# Mutations in a minibinder against a Pseudomonadota endoribonuclease

Target endoribonuclease, possibly one domain of the protein: MTMKRATCLSLALMGTILCTTEGAAARDPEYHSRPGSAAPFSPAVRAGDFIFASGQIGMARDGTVPEAMAEQARLAMDNVRDALALAGASLDDVVKCTVMMTDMSQWADFNKVYVTYFKPGRLPARSAFGASDLAFGAGVEVECLAYKPLGAAQ

Starting minibinder, 69 residues: SRRRRRTYVLRFKDSPRVLIYFIRSDGRPELYLYNRETKDYTLGVSEDDLTESEREEAREFVREVERRR

In silico complex, binder last:
């Protein structure tokens, strides 16, 4: 008796297979934002099992972007973590990041900080490339995608 | 050998907002507005986005930045 909730296969004896499934309906996406925000984007959007975080630059709380790449990297990764948290996810859930930089010679400095945000053996998939400009004159922007199934245990 | 300064920042005296003057890679200026309390921002800022008290500060700031660049 494998499917009390599904009336499947046993009806084949009547010349017709009738299967019903429960709980397969697609869930609407969840758009997460900070209270009172009028920003023209959501920091995080859940679509099914995936959470899309908006790209984050190394902006401090006072609206400034530090000159040092190590400081920008720390802020960008902290901001990614904070965006994911709006949707109930953490960096442990991240499976992909995209890194955009205006000066690829700073890659090593960025990377030294970036790797500290993930567990060994669980680094996300990654694309990295150069861009001519980023918003606010930032040197780096990081966009991450998380995988966190609804109803998943701990 | 160093690149010219590309970003100038004004913190408004009586407002939680920050005005950022950014010089694009093509040399054109761009203005951003950031609210430290709400975390909202505006790209392509005009005077209509500013309060009356902010406008006077912004005009002086932009004048000074333009004179120095």
């Amino acid at each position: 008796m494998t499917m009390k909730r599904a009336t499947c296969l046993s009806l084949a004896l009547m010349g017709t297979i009738l299967c019903t499934t429960e709980g397969a309906a697609a869930r609407d996406p969840e758009y997460h934002s900070r209270p009172g925000s009028a920003a023209p984007f959501s920091p995080a959007v859940r679509a099914g099992d995936f959470i899309f975080a908006s790209g984050q630059i190394g902006m401090a709380r006072d609206g400034t972007v530090p000159e040092a790449m190590a400081e920008q990297a720390r802020l960008a990764m902290d901001n990614v973590r904070d965006a994911l948290a709006l949707a109930g996810a953490s960096l442990d859930d991240v499976v992909k990041c995209t890194v955009m930089m205006t000066d690829m010679s700073q890659w090593a400095d960025f990377n030294k900080v970036y790797v500290t945000y993930f567990k060994p053996g669980r680094l996300p998939a990654r694309s990295a490339f150069g861009a001519s400009d980023l918003a606010f004159g930032a040197g780096v922007e990081v966009e991450c995608l998380a995988y966190k199934p609804l109803g998943a245990a701990q | 050998s160093r690149r010219r300064r590309r970003t100038y920042v004004l913190r408004f005296k009586d407002s939680p907002r920050v005005l950022i003057y950014f010089i694009r890679s093509d040399g054109r200026p761009e203005l951003y507005l950031y609210n430290r309390e709400t975390k909202d921002y505006t790209l392509g800022v005009s005077e209509d986005d500013l309060t009356e008290s902010e406008r006077e500060e912004a005009r002086e700031f932009v004048r000074e930045v333009e004179r120095r660049r």

The site consisted mainly of three target loops, spanning Arg34 to Phe41, Gly55 to Thr64 and Ser132 to Gly137. In the starting complex, binder strand residues Ile20, Tyr32, Tyr41 and Leu43 gathered around target Phe136. Binder Tyr34 lay against target Met59, Asp62 and Gly63, while binder Asp40 hydrogen-bonded to target Ser37 and the adjoining backbone. Binder Arg6 and Ser25 made polar contacts with target Asp133.

None of these binders was made or assayed; all structures and binding effects are predictions. Each variant was built on the running best, initially the starting design.

## F22Y/R24Y

F22Y/R24Y, in strand 2, left predicted binding about the same. Binder Phe22 had rested against target Asp133 and Gly137, whereas Tyr22 met target Phe136 and Gly137; position 24 stayed peripheral. Binder Val9 gained contact with target Thr64, but binder Ile20 left target Phe136 and binder Ser25 lost its backbone hydrogen bond. Neither mutation was kept.

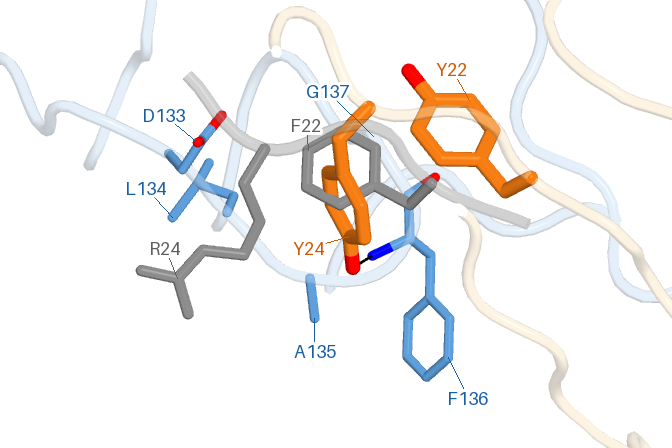
F22Y/R24Y beside target Asp133 to Gly137, with old side chains in gray, new ones in orange and target residues in blue. Each close-up shows one of several predicted models, with close polar atoms joined by dashes; the discussion ignores those that don't recur across predictions.

## R24V/D40S

The R24V/D40S variant was predicted to bind worse and could not be placed reliably on the target. Binder Arg24 had only grazed target Asp133, but Asp40, in binder strand 4, had hydrogen-bonded to target Ser37 and the backbone of Ala38 and Ala39. A shorter, neutral serine may have served that loop less well, although its effect was not isolated.

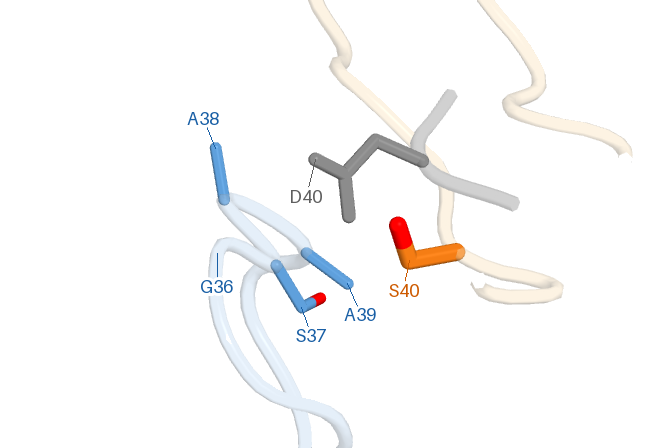
D40S with target Gly36, Ser37, Ala38 and Ala39.

## R24Y

Alone, R24Y made no appreciable difference to predicted binding. Like the arginine, the tyrosine only brushed target Asp133, now along with Gly137. The binder shifted, bringing its Ile20 against target Gly63 while losing several contacts with target Asp133, including the salt bridge from binder Arg6. The starting design remained the running best.

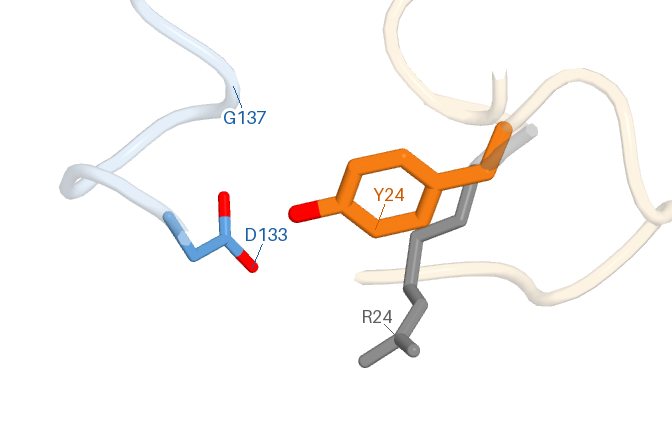
R24Y near target Asp133 and Gly137, with the old binder laid onto the new pose.

## Y32L/Y34S/D40N

Predicted binding was weaker with Y32L/Y34S/D40N. The mutations removed the strand 3 rings that had covered target Ala135 and Phe136 (binder Tyr32) and target Met59, Asp62 and Gly63 (binder Tyr34), and neutralized binder Asp40. No dependable arrangement of the complex emerged, and any of these losses could have contributed.

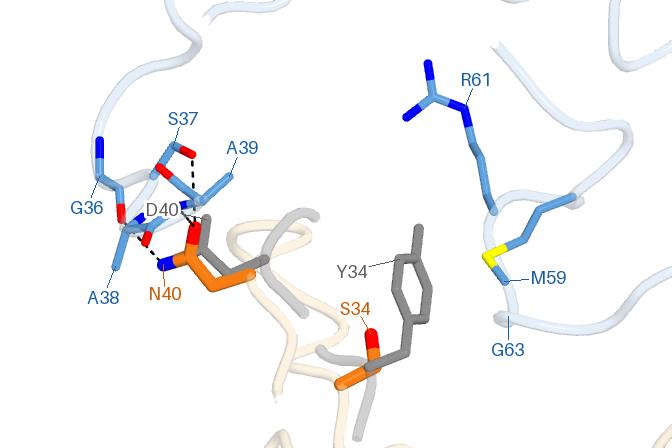
D40N and Y34S with target Gly36 to Ala39, Met59, Arg61 and Gly63.

## K39R/L43W

K39R/L43W, in strand 4, came out ahead in the prediction and became the running best. Binder Lys39 had lain against target Arg34; Arg39 lay against both target Arg34 and Arg61, despite their like charges. Binder Trp43 contacted target Ala135, where leucine had met Phe136, and binder Tyr34 gained a hydrogen bond to the target Arg61 backbone. Arginine's flat, stackable end group and tryptophan's broad ring may each have improved packing, but their effects were not separated.

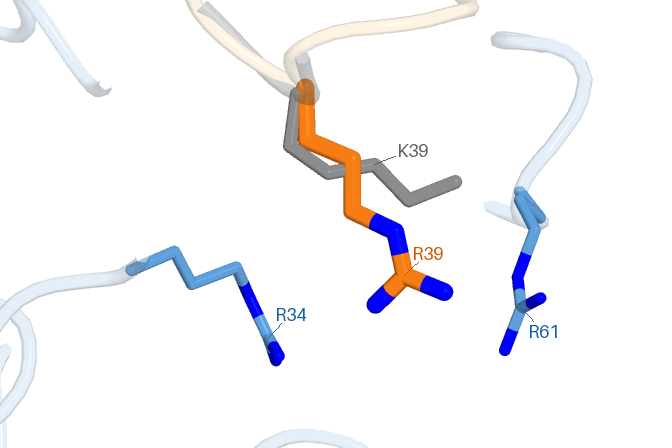
K39R with target Arg34 and Arg61.

## F22K/D40Y

F22K/D40Y was computed to be strongly unfavorable, and its position on the target was uncertain. Lysine replaced the binder ring that had touched target Asp133 and Gly137, while tyrosine replaced the carboxylate bonded to target Ser37, Ala38 and Ala39. A bulky ring plausibly fitted that loop poorly, though the lysine may also have mattered.

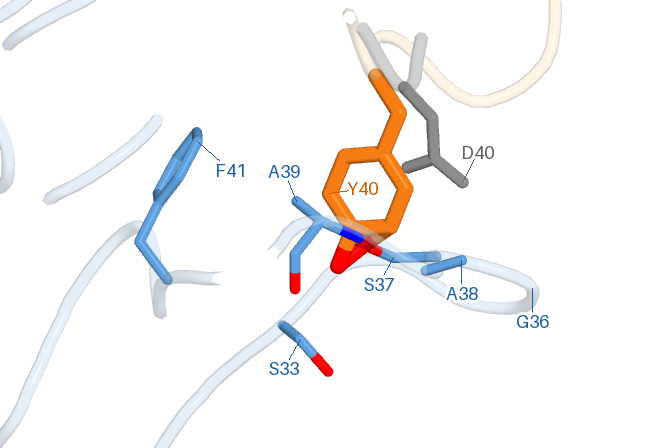
D40Y with target Ser33, Gly36 to Ala39, and Phe41.

## Y34I/D40A

Y34I/D40A came out about level in the prediction and was not retained. Both binder positions lost their hydrogen bonds: Ile34 only skimmed target Met59, Arg61 and Gly63, and Ala40 sat against target Gly36. The binder moved, and its Thr7 bonded to the target Phe136 backbone while its Val18 and Ile20 reached target Asp62 and Met59, respectively. These new contacts may have offset the losses.

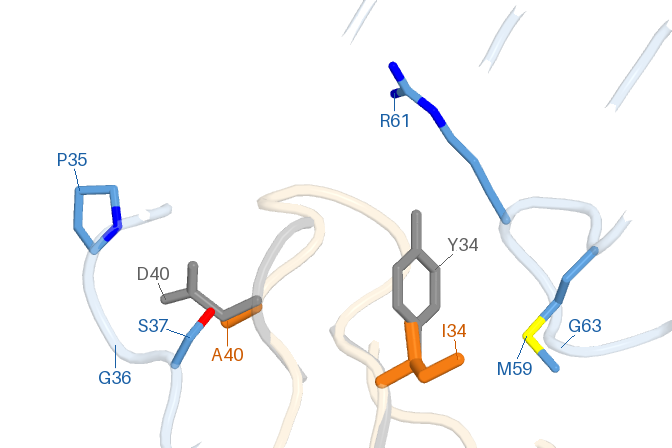
Y34I/D40A near target Pro35 to Ser37, Met59, Arg61 and Gly63, with the old binder laid onto the new pose.

## R6V/Y34F

Predicted binding was essentially unchanged by R6V/Y34F, so the running best stood. Binder Val6 lost the salt bridge to target Asp133. Binder Phe34 still covered target Met59, Asp62 and Gly63 but, lacking a hydroxyl, made no bond to Arg61. In a shifted pose, binder Arg24 took over the salt bridge and binder Arg5 bonded to the target Gly137 backbone, perhaps compensating, although binder Ser25 lost its hydrogen bonds.

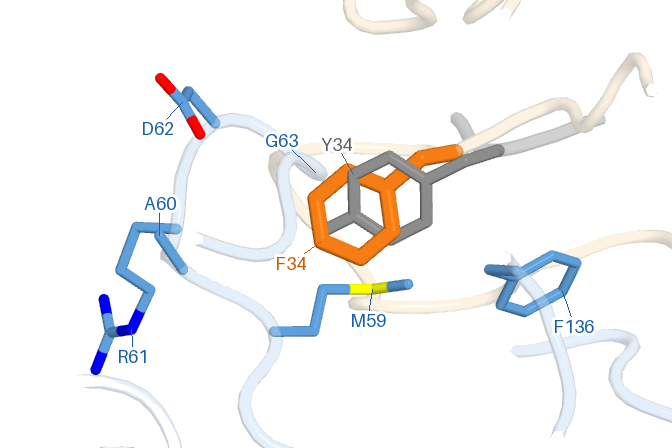
Y34F with target Met59 to Gly63 and Phe136.

## T42I

The strand 4 mutation T42I was computed to be roughly neutral and was not kept. Neither threonine nor isoleucine made lasting contact with the target, consistent with a position outside the interface.

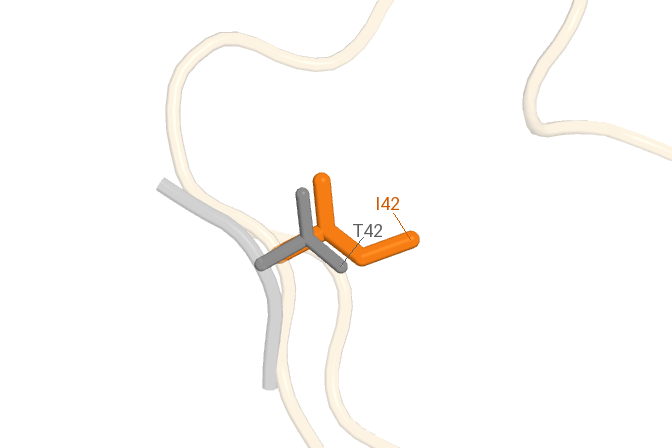
T42I, with no target residue close enough to be drawn.

## F22N/R36P/Y41R

The F22N/R36P/Y41R variant was predicted to bind better and was carried forward. Binder Asn22 only grazed target Gly137, giving up the phenylalanine's packing. Pro36, in a binder loop, lost the arginine's contact with target Asp62 and lightly touched Arg61. Binder Arg41 kept target Phe136 but not the tyrosine's contacts with target Phe41 and Met59. These sparser contacts did not explain the gain. Proline may have stiffened the loop, but no single mutation could be credited.

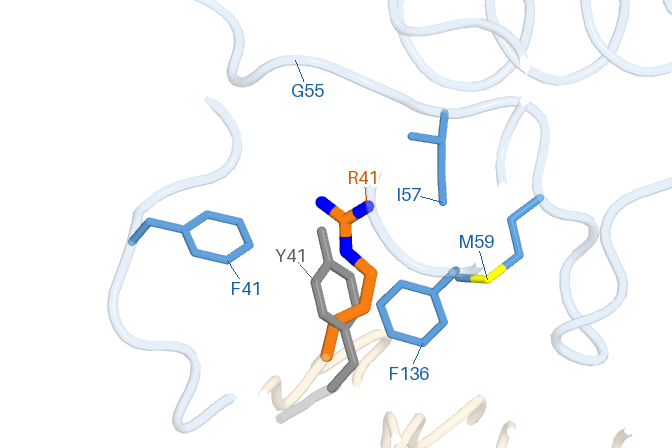
Y41R with target Phe41, Gly55, Ile57, Met59 and Phe136.

## Y32H/Y34S

Y32H/Y34S fell behind the new running best in the prediction. Binder His32 retained target Phe136 but lost Ala135. Binder Ser34 still touched target Met59 and Gly63 and bonded to the latter's backbone, but no longer reached Arg61 or Asp62. Smaller side chains probably covered these loops less fully, despite new contacts from binder Val9 and Pro36.

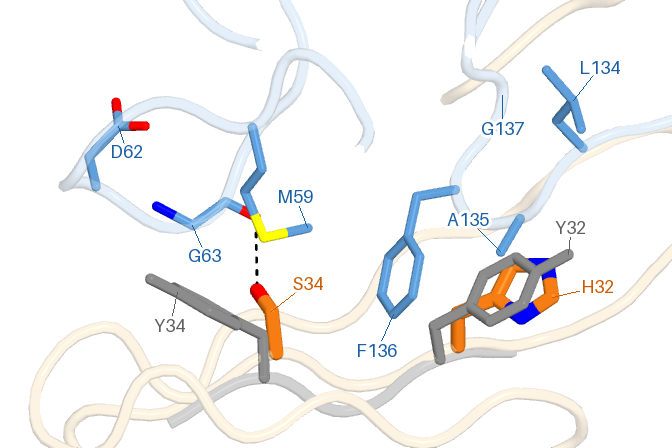
Y34S and Y32H with target Met59, Asp62, Gly63 and Leu134 to Gly137.

## R24H/Y32L

With R24H/Y32L, predicted binding was weaker. Binder position 24 remained at the fringe of target Asp133, while binder Leu32 kept target Phe136 and lost Ala135. Histidine at position 32 had lost the same contact, suggesting that tyrosine's reach across both target residues mattered.

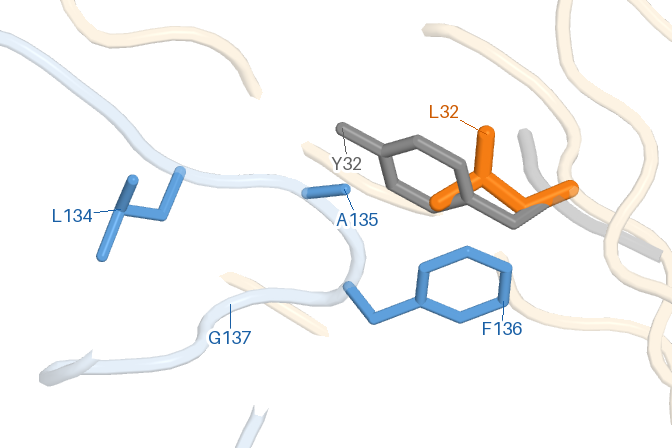
Y32L with target Leu134, Ala135, Phe136 and Gly137.

## L31A

L31A, in strand 3, was computed to be unfavorable. Neither side chain engaged the target consistently, so interface contacts did not account for the result. The leucine may instead have supported the binder's fold next to its Tyr32.

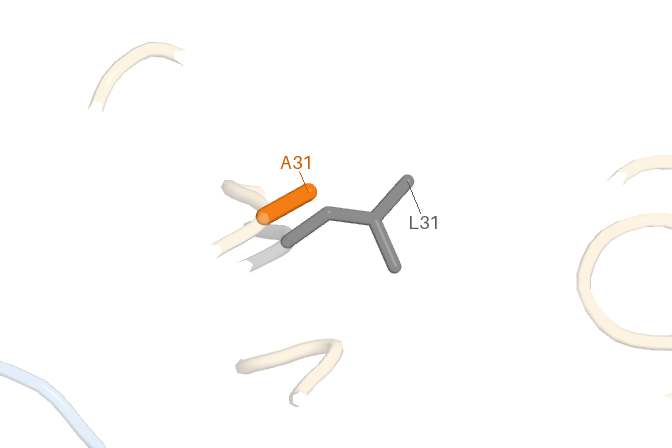
L31A, with no target residue near enough to appear.

## R24K/Y34L

The R24K/Y34L variant was predicted to bind far worse. Binder Lys24 preserved the charge and the marginal contact with target Asp133. Binder Leu34 retained only target Met59, losing the packing along Arg61 to Gly63 and the backbone hydrogen bond. That loss was the likelier cause; isoleucine had been tolerated here earlier, but in a repositioned binder with new contacts elsewhere.

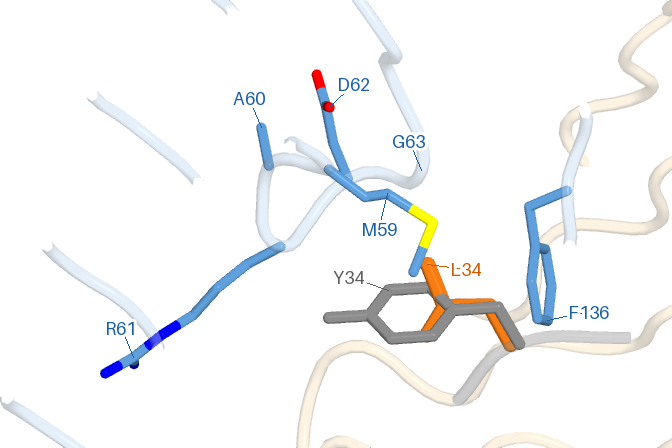
Y34L with target Met59 to Gly63 and Phe136.

## R11F/P36L

R11F/P36L came out behind in the prediction. In the running best, Arg11 of binder strand 1 formed a salt bridge with target Asp62 and hydrogen-bonded to its backbone. Binder Phe11 and Leu36 both lay against that aspartate without polar bonds. Nonpolar groups were probably poor partners for the carboxylate, and removing the proline may also have loosened the binder loop.

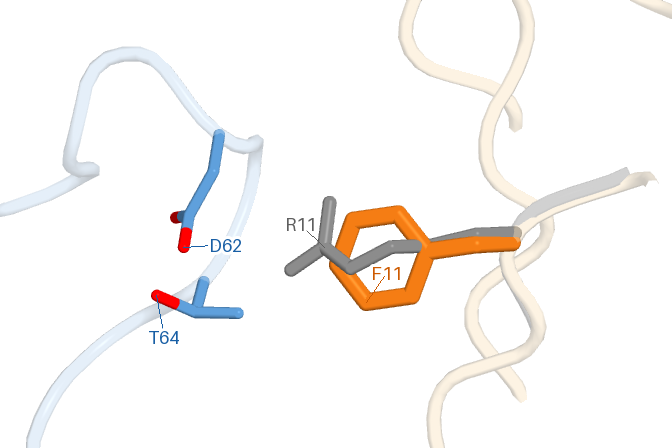
R11F with target Asp62 and Thr64.

## D40T

The single mutation D40T weakened predicted binding. Binder Thr40 kept the packing and backbone hydrogen bond at target Ala38, but lost the bond to Ser37 and the contact with Ala39. The nearby salt bridge between binder Arg39 and target Asp82 also disappeared. With position 40 isolated, the result suggested that a carboxylate suited this loop's hydroxyl and backbone amides better than threonine did.

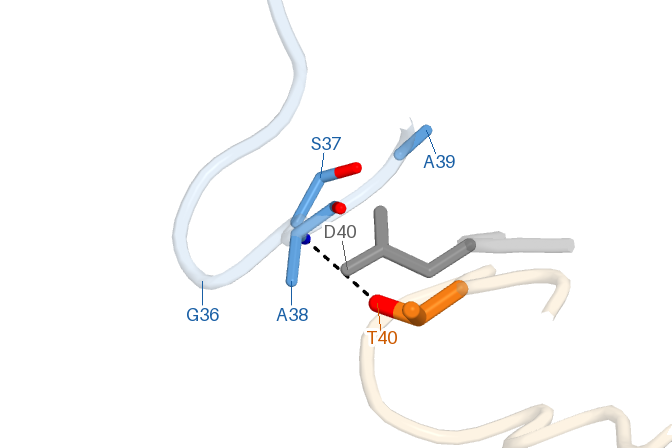
D40T with target Gly36 to Ala39.

## I20Y

I20Y, in strand 2, was predicted to bind far better and became the running best. Binder Tyr20 preserved the isoleucine's contact with target Phe136 and added a hydrogen bond to the target Gly63 backbone. Elsewhere, binder Arg5 bonded to the backbone of target Thr102 and Ser132, and binder Thr7 met target Gly137. Tyrosine appeared well suited to bridging two target loops, with its ring on one and its hydroxyl on the other.

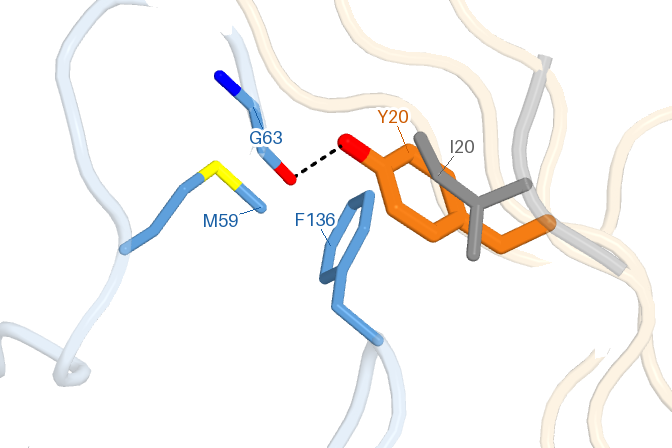
I20Y with target Met59, Gly63 and Phe136.

## T7V/R39G

T7V/R39G was computed to be unfavorable. Val7, in binder strand 1, touched target Gly137 as threonine had, although binder Arg5 lost its bond to target Thr102. Binder Gly39 gave up both the packing against target Arg34 and Arg61 and the salt bridge to Asp82, in a target helix. Removing the arginine was the more plausible cause, even though it relieved the crowding of positive charges.

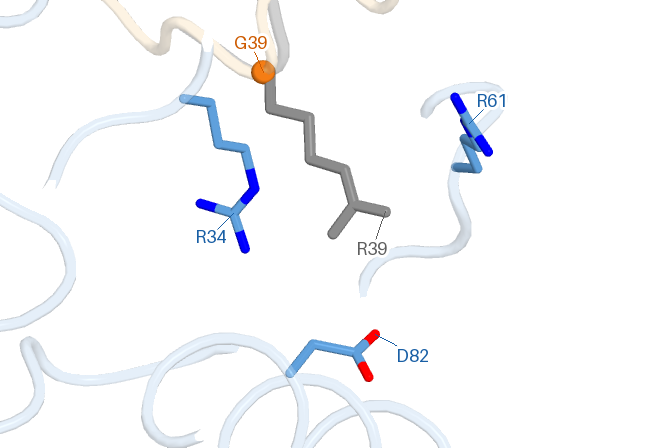
R39G with target Arg34, Arg61 and Asp82.

## Y32L/R39G

Predicted binding was far weaker with Y32L/R39G, and no trustworthy placement of the binder was obtained. The variant lacked the tyrosine that had spanned target Ala135 and Phe136 and the arginine that had engaged target Arg34, Arg61 and Asp82. Each mutation had already appeared in a variant computed to be unfavorable, so their costs may have accumulated.

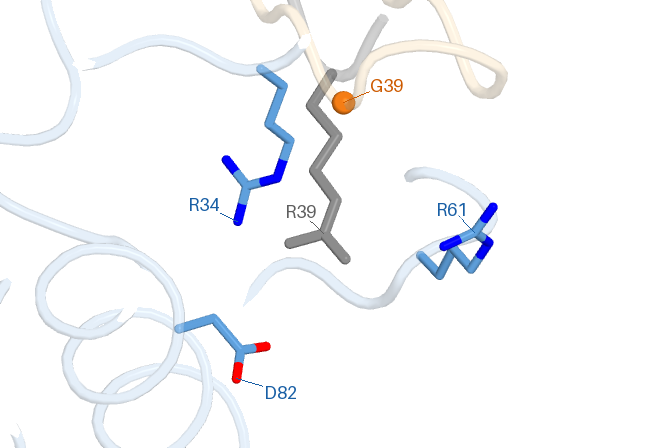
R39G beside target Arg34, Arg61 and Asp82.

## Final design: I20Y/F22N/R36P/K39R/Y41R/L43W

The best design overall combined K39R/L43W, F22N/R36P/Y41R and I20Y. It was predicted to bind far better than the starting design, and its interface was modelled with confidence.

Final sequence: SRRRRRTYVLRFKDSPRVLYYNIRSDGRPELYLYNPETRDRTWGVSEDDLTESEREEAREFVREVERRR

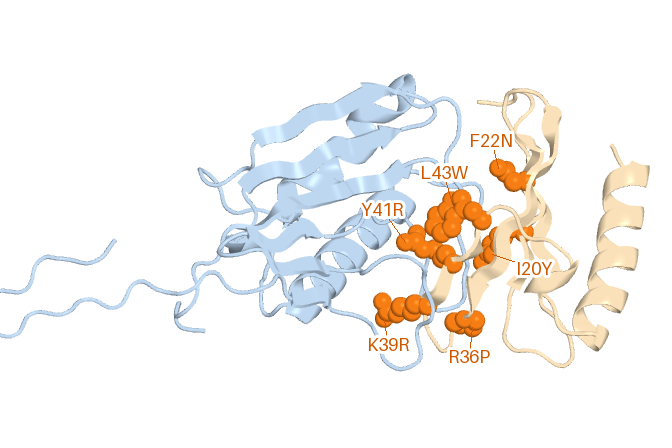
The whole final complex, with the target in pale blue, the binder in pale orange and side chains that differ from the start as orange spheres.

## What the predictions favored

The predictions favored aromatic side chains around target Phe136, combined with hydrogen bonds to the backbone of the target loops. The clearest case was binder Tyr20, which linked target Phe136 to Gly63 and alone produced a large predicted gain. Binder Tyr32 and Trp43 covered target Ala135 and Phe136, while binder Tyr34 lay along target Met59 to Gly63. Phenylalanine and isoleucine were tolerated at position 34, but only alongside other mutations and a change of pose.

Around this center, the favored binder residues were Asp40 against target Ser37 to Ala39, Arg39 within reach of target Asp82, and Arg11 near target Asp62. The evidence for both arginines came from combined mutations, as did that for binder Asn22, Pro36, Arg41 and Trp43. Binder Arg5, Arg24 and Ser25 engaged target Asp133 in the final complex, although R24Y, like T42I away from the interface, had made little difference.

The predictions argued against variants that shrank binder Tyr32, put serine or leucine at position 34, stripped the side chain from position 39, or set nonpolar groups against target Asp62. Replacing binder Asp40 never brought a gain, and binder Leu31 was better left intact even though it made no stable contact with the target.